The starting design is an antibody Fv set against a largely helical surface of the PNT domain of human GA-binding protein alpha chain.

The target sequence: AALEGYRKEQERLGIPYDPIQWSTDQVLHWVVWVMKEFSMTDIDLTTLNISGRELCSLNQEDFFQRVPRGEILWSHLELLRKYV

The starting design: VH: QITLKESGPTLVKPTQTLTLTCTFSGFSLSDGVGSDSWIRQPPGKALEWLASIFLTEYIFYNPSLKSRLTVTKDTSKNQVVLTMTNMDPVDTATYYCARMKGLKFDYWGQGTLVTVSS VL: DIQMTQSPSSLSTSVGDRVTITCRASQDIRNSLAWYQQKPGKAPKLLIYDASTLQSGVASRFSGSGSGTDFTFTISSLQPEDVATYFCQQTRSYPFTFGQGTKLEIK

The predicted pose of the binder on its target:
């Protein structure tokens, strides 16, 4: 369900399936999409003004230091990466 | 080529509501990867960020002005609209729309001067 | 809010001179800083982002350095067309804030 929802956005906008290939704007698009989809209001976008390559280089500990309330984002990222 | 153009009134009376429209050319808001921001500059003063809207209609407002601002997006017209209520002479400024990429403003409209006076 | 303070507020120098403008943030912004040029009656133009990365199409005489709270913008050899006001902007935290500007003139 969550995977298929974002796959539709990726197809519509030409966003690569593999997050490592994302530009900074594509990372931010993904974050905002997840926030809207899951009704999140407490994520600071400035913490994720990074490329897909940098995003994918973060281990779980590094990610949560950067984005303390990012559990849904992390889980969705792991899902996207698993099914590339 | 990407261009942005602000349109709306140039003179507004105190307490009235300002509505400004930013129209994009060379880039479609329905494509969704960019975002639009509104920034103003009072004569001779620093730029002040007002709001940013992302393609999913998620909006960030400057907290000091949040109660007065509304931003909406009309992808069919390739437009973003700023509404600012209860205008006061201190709100006199040049209002810009700008594309935000990676949280920086890489394309700007020419700006429109809005004067608030009785 | 993160306050951005520029120095000097104005500067008059000669064509060919090296120009240095500084920007101080009221708290650590790492490298989340951009520099803009604004000519009279015109919109700002992005020159530098992430403190030191030159925007595409911008002349190489422009450069930036610094991290944390102290940042420097440099024009290596001033040209007549560089007469403008220069602003820094932090992108570390909402609300995004700008410096008050440095007005650059030719003697």

Every structure and binding outcome here is a prediction from a computed model, with nothing measured. Numbering runs sequentially along each chain. Binder residues are marked VH or VL, and unmarked residues belong to the target.

In CDR-H2, VH F54, VH Y58 and VH F60 cover a hydrophobic patch formed by V32, M35 and L45. CDR-H3 reaches D25, L28 and N49, CDR-L3 gathers around T46, and CDR-H1 meets R12 and L13. Each mutant is compared with the best design so far, which we call the parent sequence.

Carrying VL S32K/Y94F, the binder is predicted to bind far better than the start. In CDR-L1, a serine with no steady contact becomes a lysine long enough to hydrogen-bond to the N49 backbone. In CDR-L3, the ring loses its hydroxyl and now rests on nonpolar L45 as well as T46. Either substitution could be responsible, and both go forward.

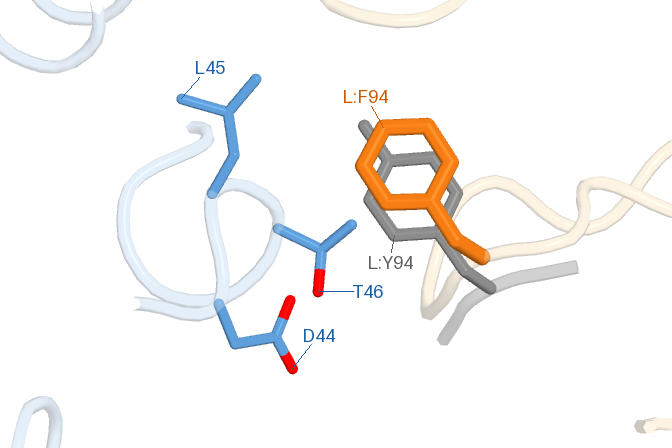
VL Y94F is shown beside D44, L45 and T46, with the old side chain gray, the new one orange and target residues blue. Here and below, any dashes link polar atoms that lie close in one sampled model; the discussion ignores those that don't recur across predictions.

Predicted engagement of the target by the VH T56L mutant is essentially unchanged. This CDR-H2 threonine only grazes K36, while leucine lies against V32 and W33 and makes a backbone hydrogen bond to K36. Three other VH residues each lose a contact, which may cancel the benefit, and we keep the parent sequence.

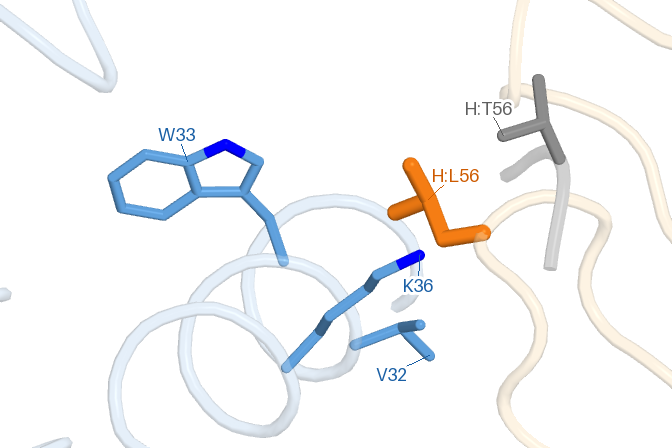
VH T56L is shown with V32, W33 and K36.

VH K101R with VL R92G, modelled against the target, gives a large gain in affinity. The CDR-H3 arginine stays against D25 but lacks the lysine's salt bridge, and the CDR-L3 glycine keeps the backbone hydrogen bond to T46. Elsewhere, VH F60 gains V32 and M35, so the pair may let the hydrophobic patch seat better. Both join the parent sequence.

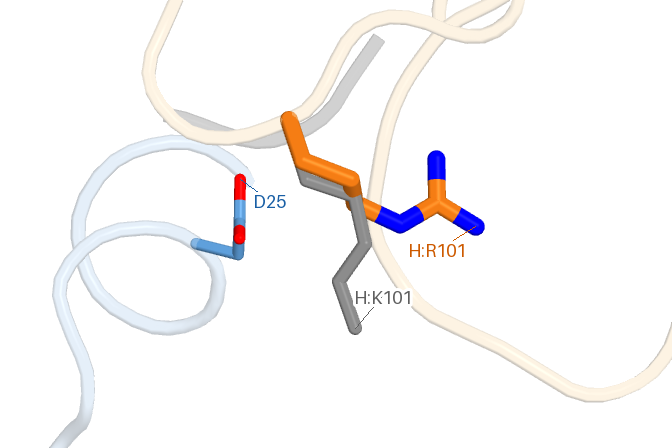
VH K101R is shown next to D25.

It would seem that VH V33P lowers predicted affinity, though with some doubt. The CDR-H1 valine spans L13, I15, D25, Q26 and H29. Proline keeps the last three but lets go of the two hydrophobic partners, a plausible cost, and valine stays.

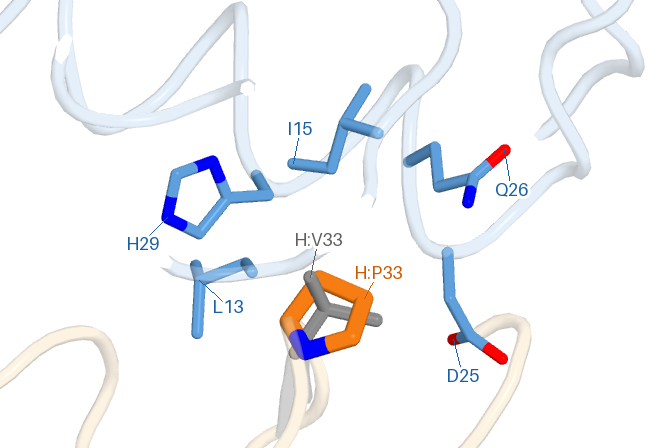
VH V33P is shown among L13, I15, D25, Q26 and H29.

The mutant VH D31T/V33P is classed by the prediction as affinity-reducing. Threonine, like aspartate, hardly reaches L13, and this time proline holds none of the valine's contacts steadily. VH L55 also shifts from H29, V32 and K36 toward L13, suggesting a disturbance that spreads into CDR-H2.

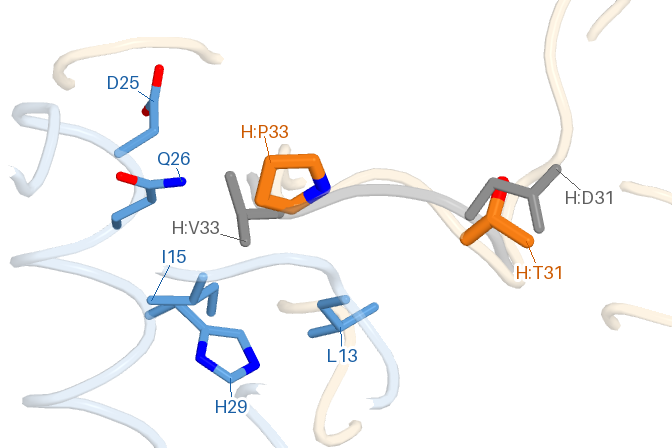
VH D31T/V33P is shown with L13, I15, D25, Q26 and H29.

In silico, the affinity of VH D31T/L55S declines relative to the parent sequence. VH position 31 remains peripheral. Serine offers a hydrogen bond to H29 in place of leucine's packing across H29, V32 and K36, and the salt bridge from VH E57 to K36 disappears. A small polar group seems a poor exchange for that coverage.

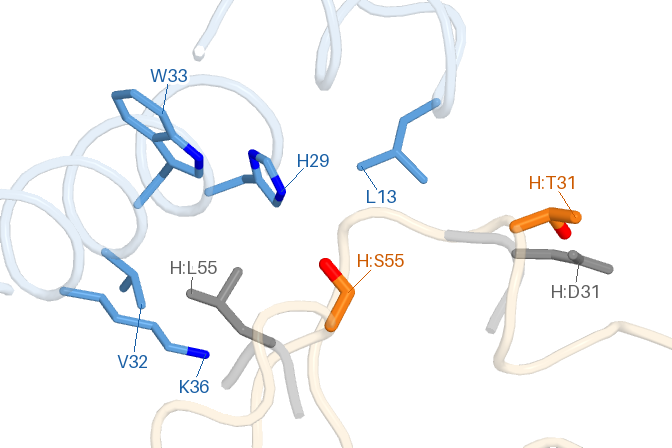
VH D31T/L55S is shown with L13, H29, V32, W33 and K36.

Carrying VH F54I and VL G92S, the binder is predicted to be severely impaired. Isoleucine keeps L45 but misses V32, which the longer, flat ring reaches, and VH V33 loses much of its packing. Serine preserves the backbone bond to T46. The missing ring is a natural suspect, although we cannot separate the two substitutions.

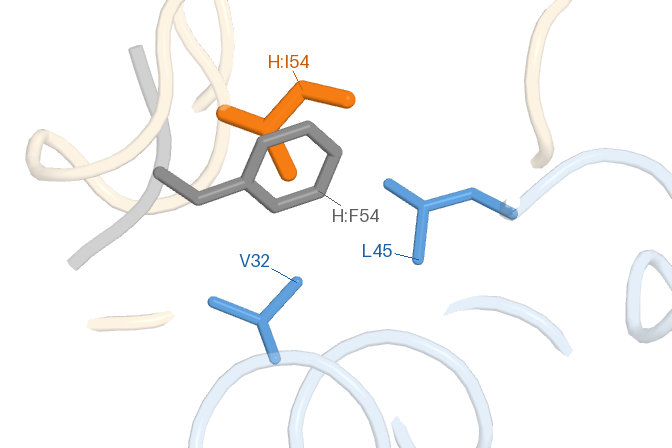
VH F54I is shown beside V32 and L45.

Modelled engagement wanes for VH E57Q with VL K32A. Neutral glutamine gives up the glutamate's packing and salt bridge with K36, and alanine cannot supply the lysine's hydrogen bond to the N49 backbone. Each chain loses a polar anchor, and either loss could matter.

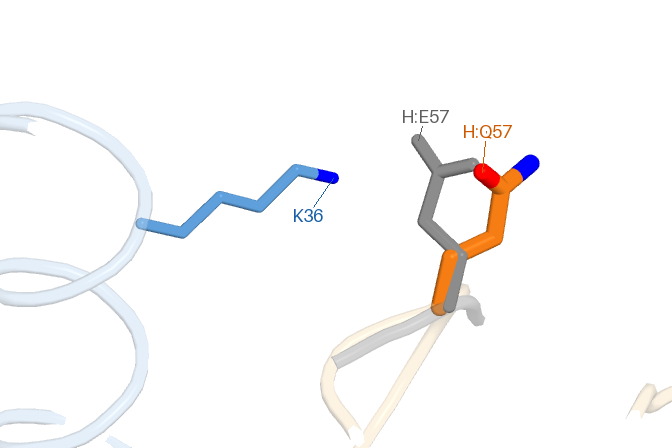
VH E57Q is shown with K36.

VL T91S, assessed against the target, brings a slight gain in predicted affinity. Both threonine and serine only brush T46 and N49 from CDR-L3, but VL R30 now hydrogen-bonds to the T46 backbone. Removing a methyl group may let the neighbouring loops settle, and this becomes the parent sequence.

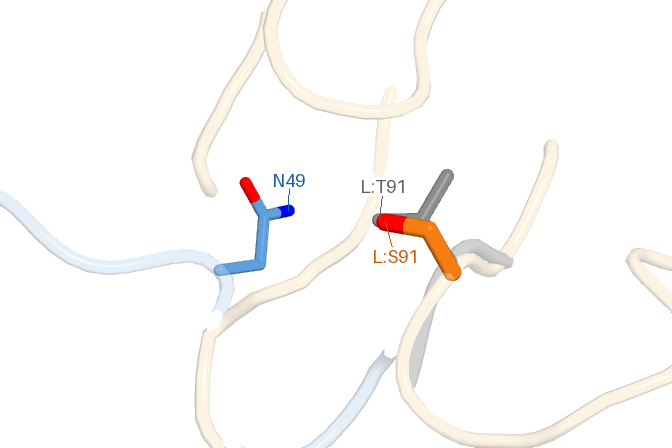
VL T91S is shown near N49.

VH S30E/T56L, as the model has it, leaves affinity lower. Glutamate makes a backbone hydrogen bond to R12, which serine merely skims. Leucine replaces an unengaged threonine, covering H29, V32 and W33 with a backbone bond to K36. However, VH L55 loses H29 and V32, so the adjacent leucines may be competing for one surface.

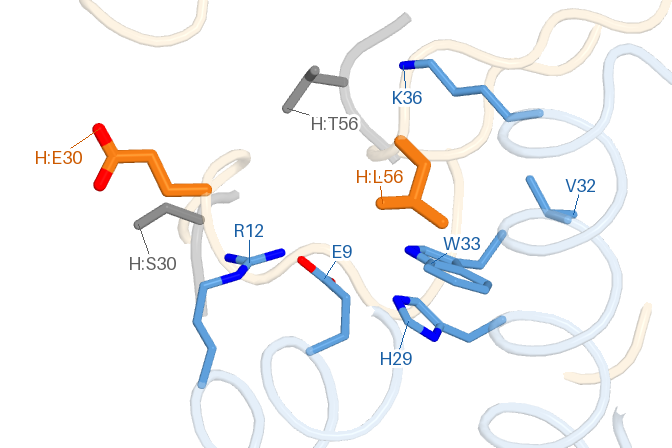
VH S30E/T56L is shown with E9, R12, H29, V32, W33 and K36.

The mutant combining VH R101Y and VL F96Y is predicted to be affinity-neutral. The VH tyrosine lies against D25 as arginine does, and the VL tyrosine firms up a faint contact with T46. Meanwhile, VL F94 loses its packing and VL R30 its hydrogen bond. It looks like an even trade, and neither substitution is kept.

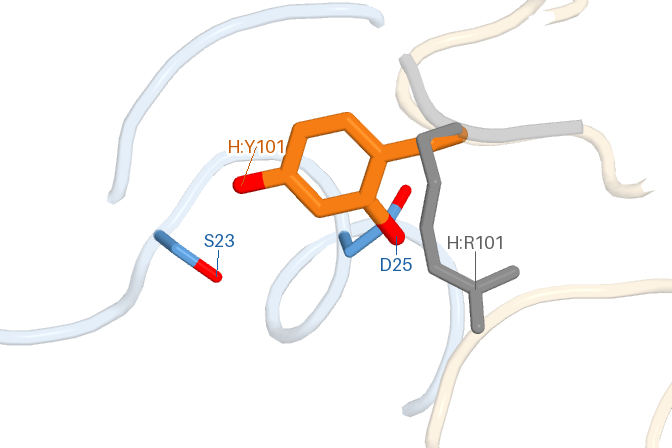
VH R101Y is shown beside S23 and D25.

Computed affinity for VH V33P/F54W falls below that of the parent sequence. Tryptophan adds L28 to the phenylalanine's V32 and L45, but proline drops L13 and I15, and VH L55 leaves its usual partners. The extra reach apparently fails to cover those losses.

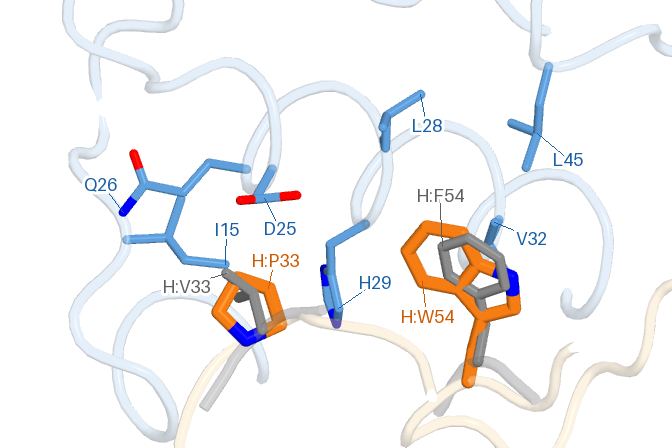
VH V33P/F54W is shown with I15, D25, Q26, L28, H29, V32 and L45.

With VH F54W/E57D, the binder is expected to bind more weakly. Tryptophan again reaches L28, and VH L55 again loses H29, V32 and K36, hinting at crowding by the larger ring. Aspartate keeps the glutamate's charge but is a carbon shorter, and the salt bridge to K36 is gone.

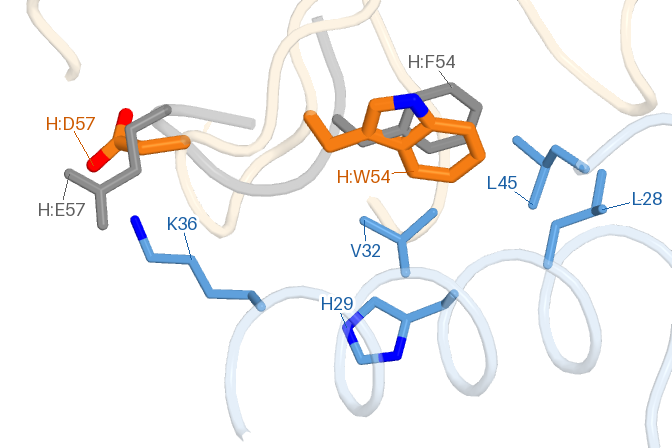
VH F54W/E57D is shown with L28, H29, V32, K36 and L45.

Predicted engagement holds about level for VH G102S with VL F94M. Serine retains the glycine's backbone bonds to D25 and N49, adding another hydrogen bond to D25 and contact with T24. Flexible methionine only skirts L45 and T46, where the ring sits firmly. The effects may offset each other, and the parent sequence stands.

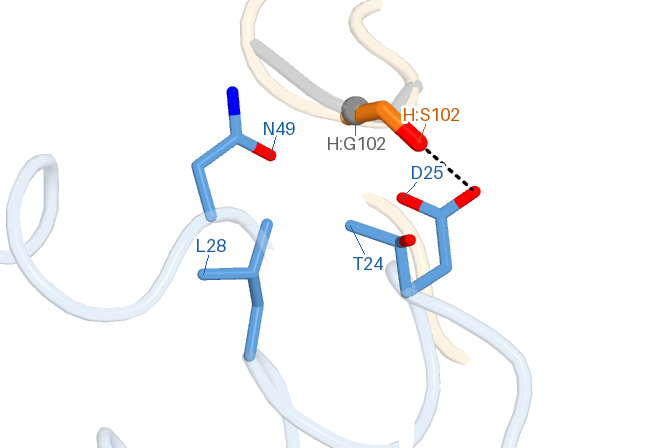
VH G102S is shown among T24, D25, L28 and N49.

VH V33F with VL G92R shows a large loss in computed affinity. Phenylalanine touches the same residues as valine, and arginine keeps the backbone bond to T46, so the direct contacts do not explain it. Added bulk may shift the fit, since VH F54 loses V32, while VH L55 and VH E57 lose their packing against K36.

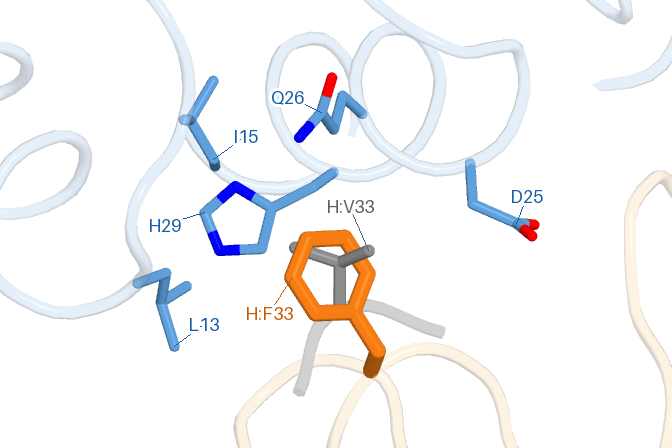
VH V33F is shown among L13, I15, D25, Q26 and H29.

The model suggests that VH D31A/R101K leaves affinity lower. Alanine is as marginal at L13 as aspartate. Lysine regains the D25 salt bridge, yet VH F60 comes off V32. This would fit hydrophobic seating mattering more than that charge pair, though the alanine may contribute too.

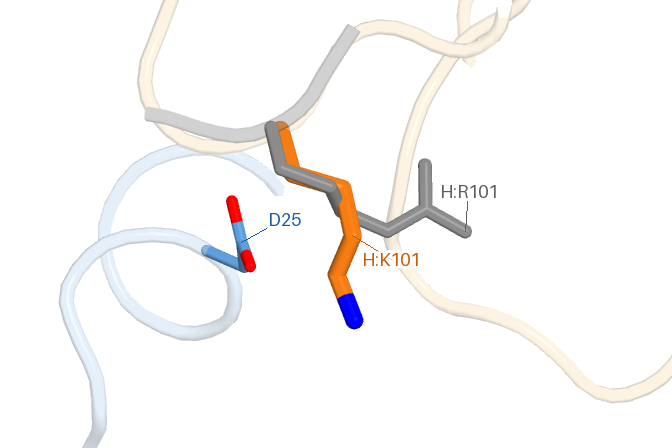
VH R101K is shown next to D25.

VH V33P alone, now in the parent sequence containing VL S91, is classed as roughly neutral for predicted affinity. Proline again keeps D25, Q26 and H29 while losing L13 and I15. Together with the earlier doubtful decline, this suggests those two contacts are worth a modest amount at most. Valine is retained.

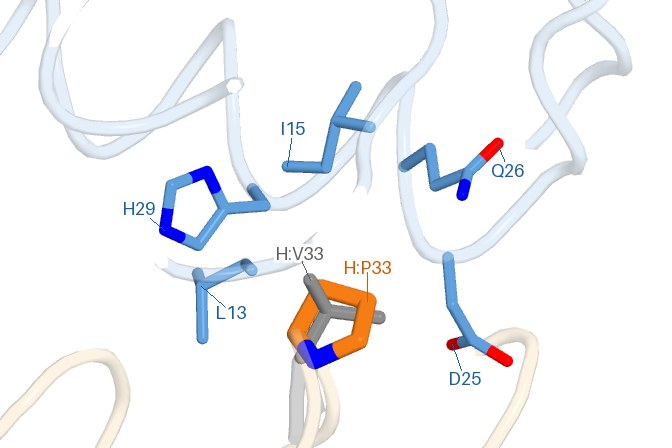
VH V33P is shown with L13, I15, D25, Q26 and H29.

The best design overall thus carries VH K101R and VL S32K/T91S/R92G/Y94F. It is predicted to bind far better than the start, with a confidently modelled interface.

Its sequence: VH: QITLKESGPTLVKPTQTLTLTCTFSGFSLSDGVGSDSWIRQPPGKALEWLASIFLTEYIFYNPSLKSRLTVTKDTSKNQVVLTMTNMDPVDTATYYCARMRGLKFDYWGQGTLVTVSS VL: DIQMTQSPSSLSTSVGDRVTITCRASQDIRNKLAWYQQKPGKAPKLLIYDASTLQSGVASRFSGSGSGTDFTFTISSLQPEDVATYFCQQSGSFPFTFGQGTKLEIK

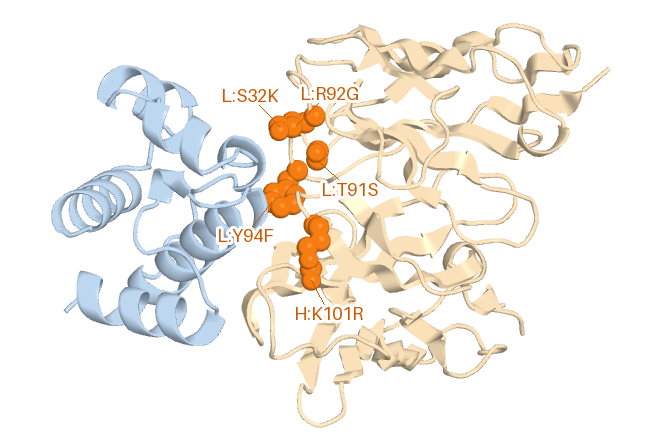
The whole final complex is shown with the target pale blue, the binder pale orange and the side chains that differ from the start as orange spheres.

So what does this target want? The predictions favor hydrophobic cover over V32, M35 and L45, from aromatic VH F54, VH Y58 and VH F60 alongside aliphatic VH L55, with VL F94 across L45 and T46. They favor a compact side chain at VH 33, while VH G102 and VH L103 hold the surface around D25, L28 and N49. Polar anchors seem to need reach: glutamate at VH 57 for K36, and lysine at VL 32 for the N49 backbone. Arginine suits VH 101, though tyrosine appears tolerated, and the favored CDR-L3 is slim, with VL S91 and VL G92.

Most of these preferences come from paired substitutions, so individual credit is uncertain. With that caution, the predictions disfavor bulk at VH 33 or VL 92, resizing VH F54, making VH L55 small and polar, and shortening or neutralizing VH E57. Above all, they give little reward to a new contact that displaces one a neighbour already makes.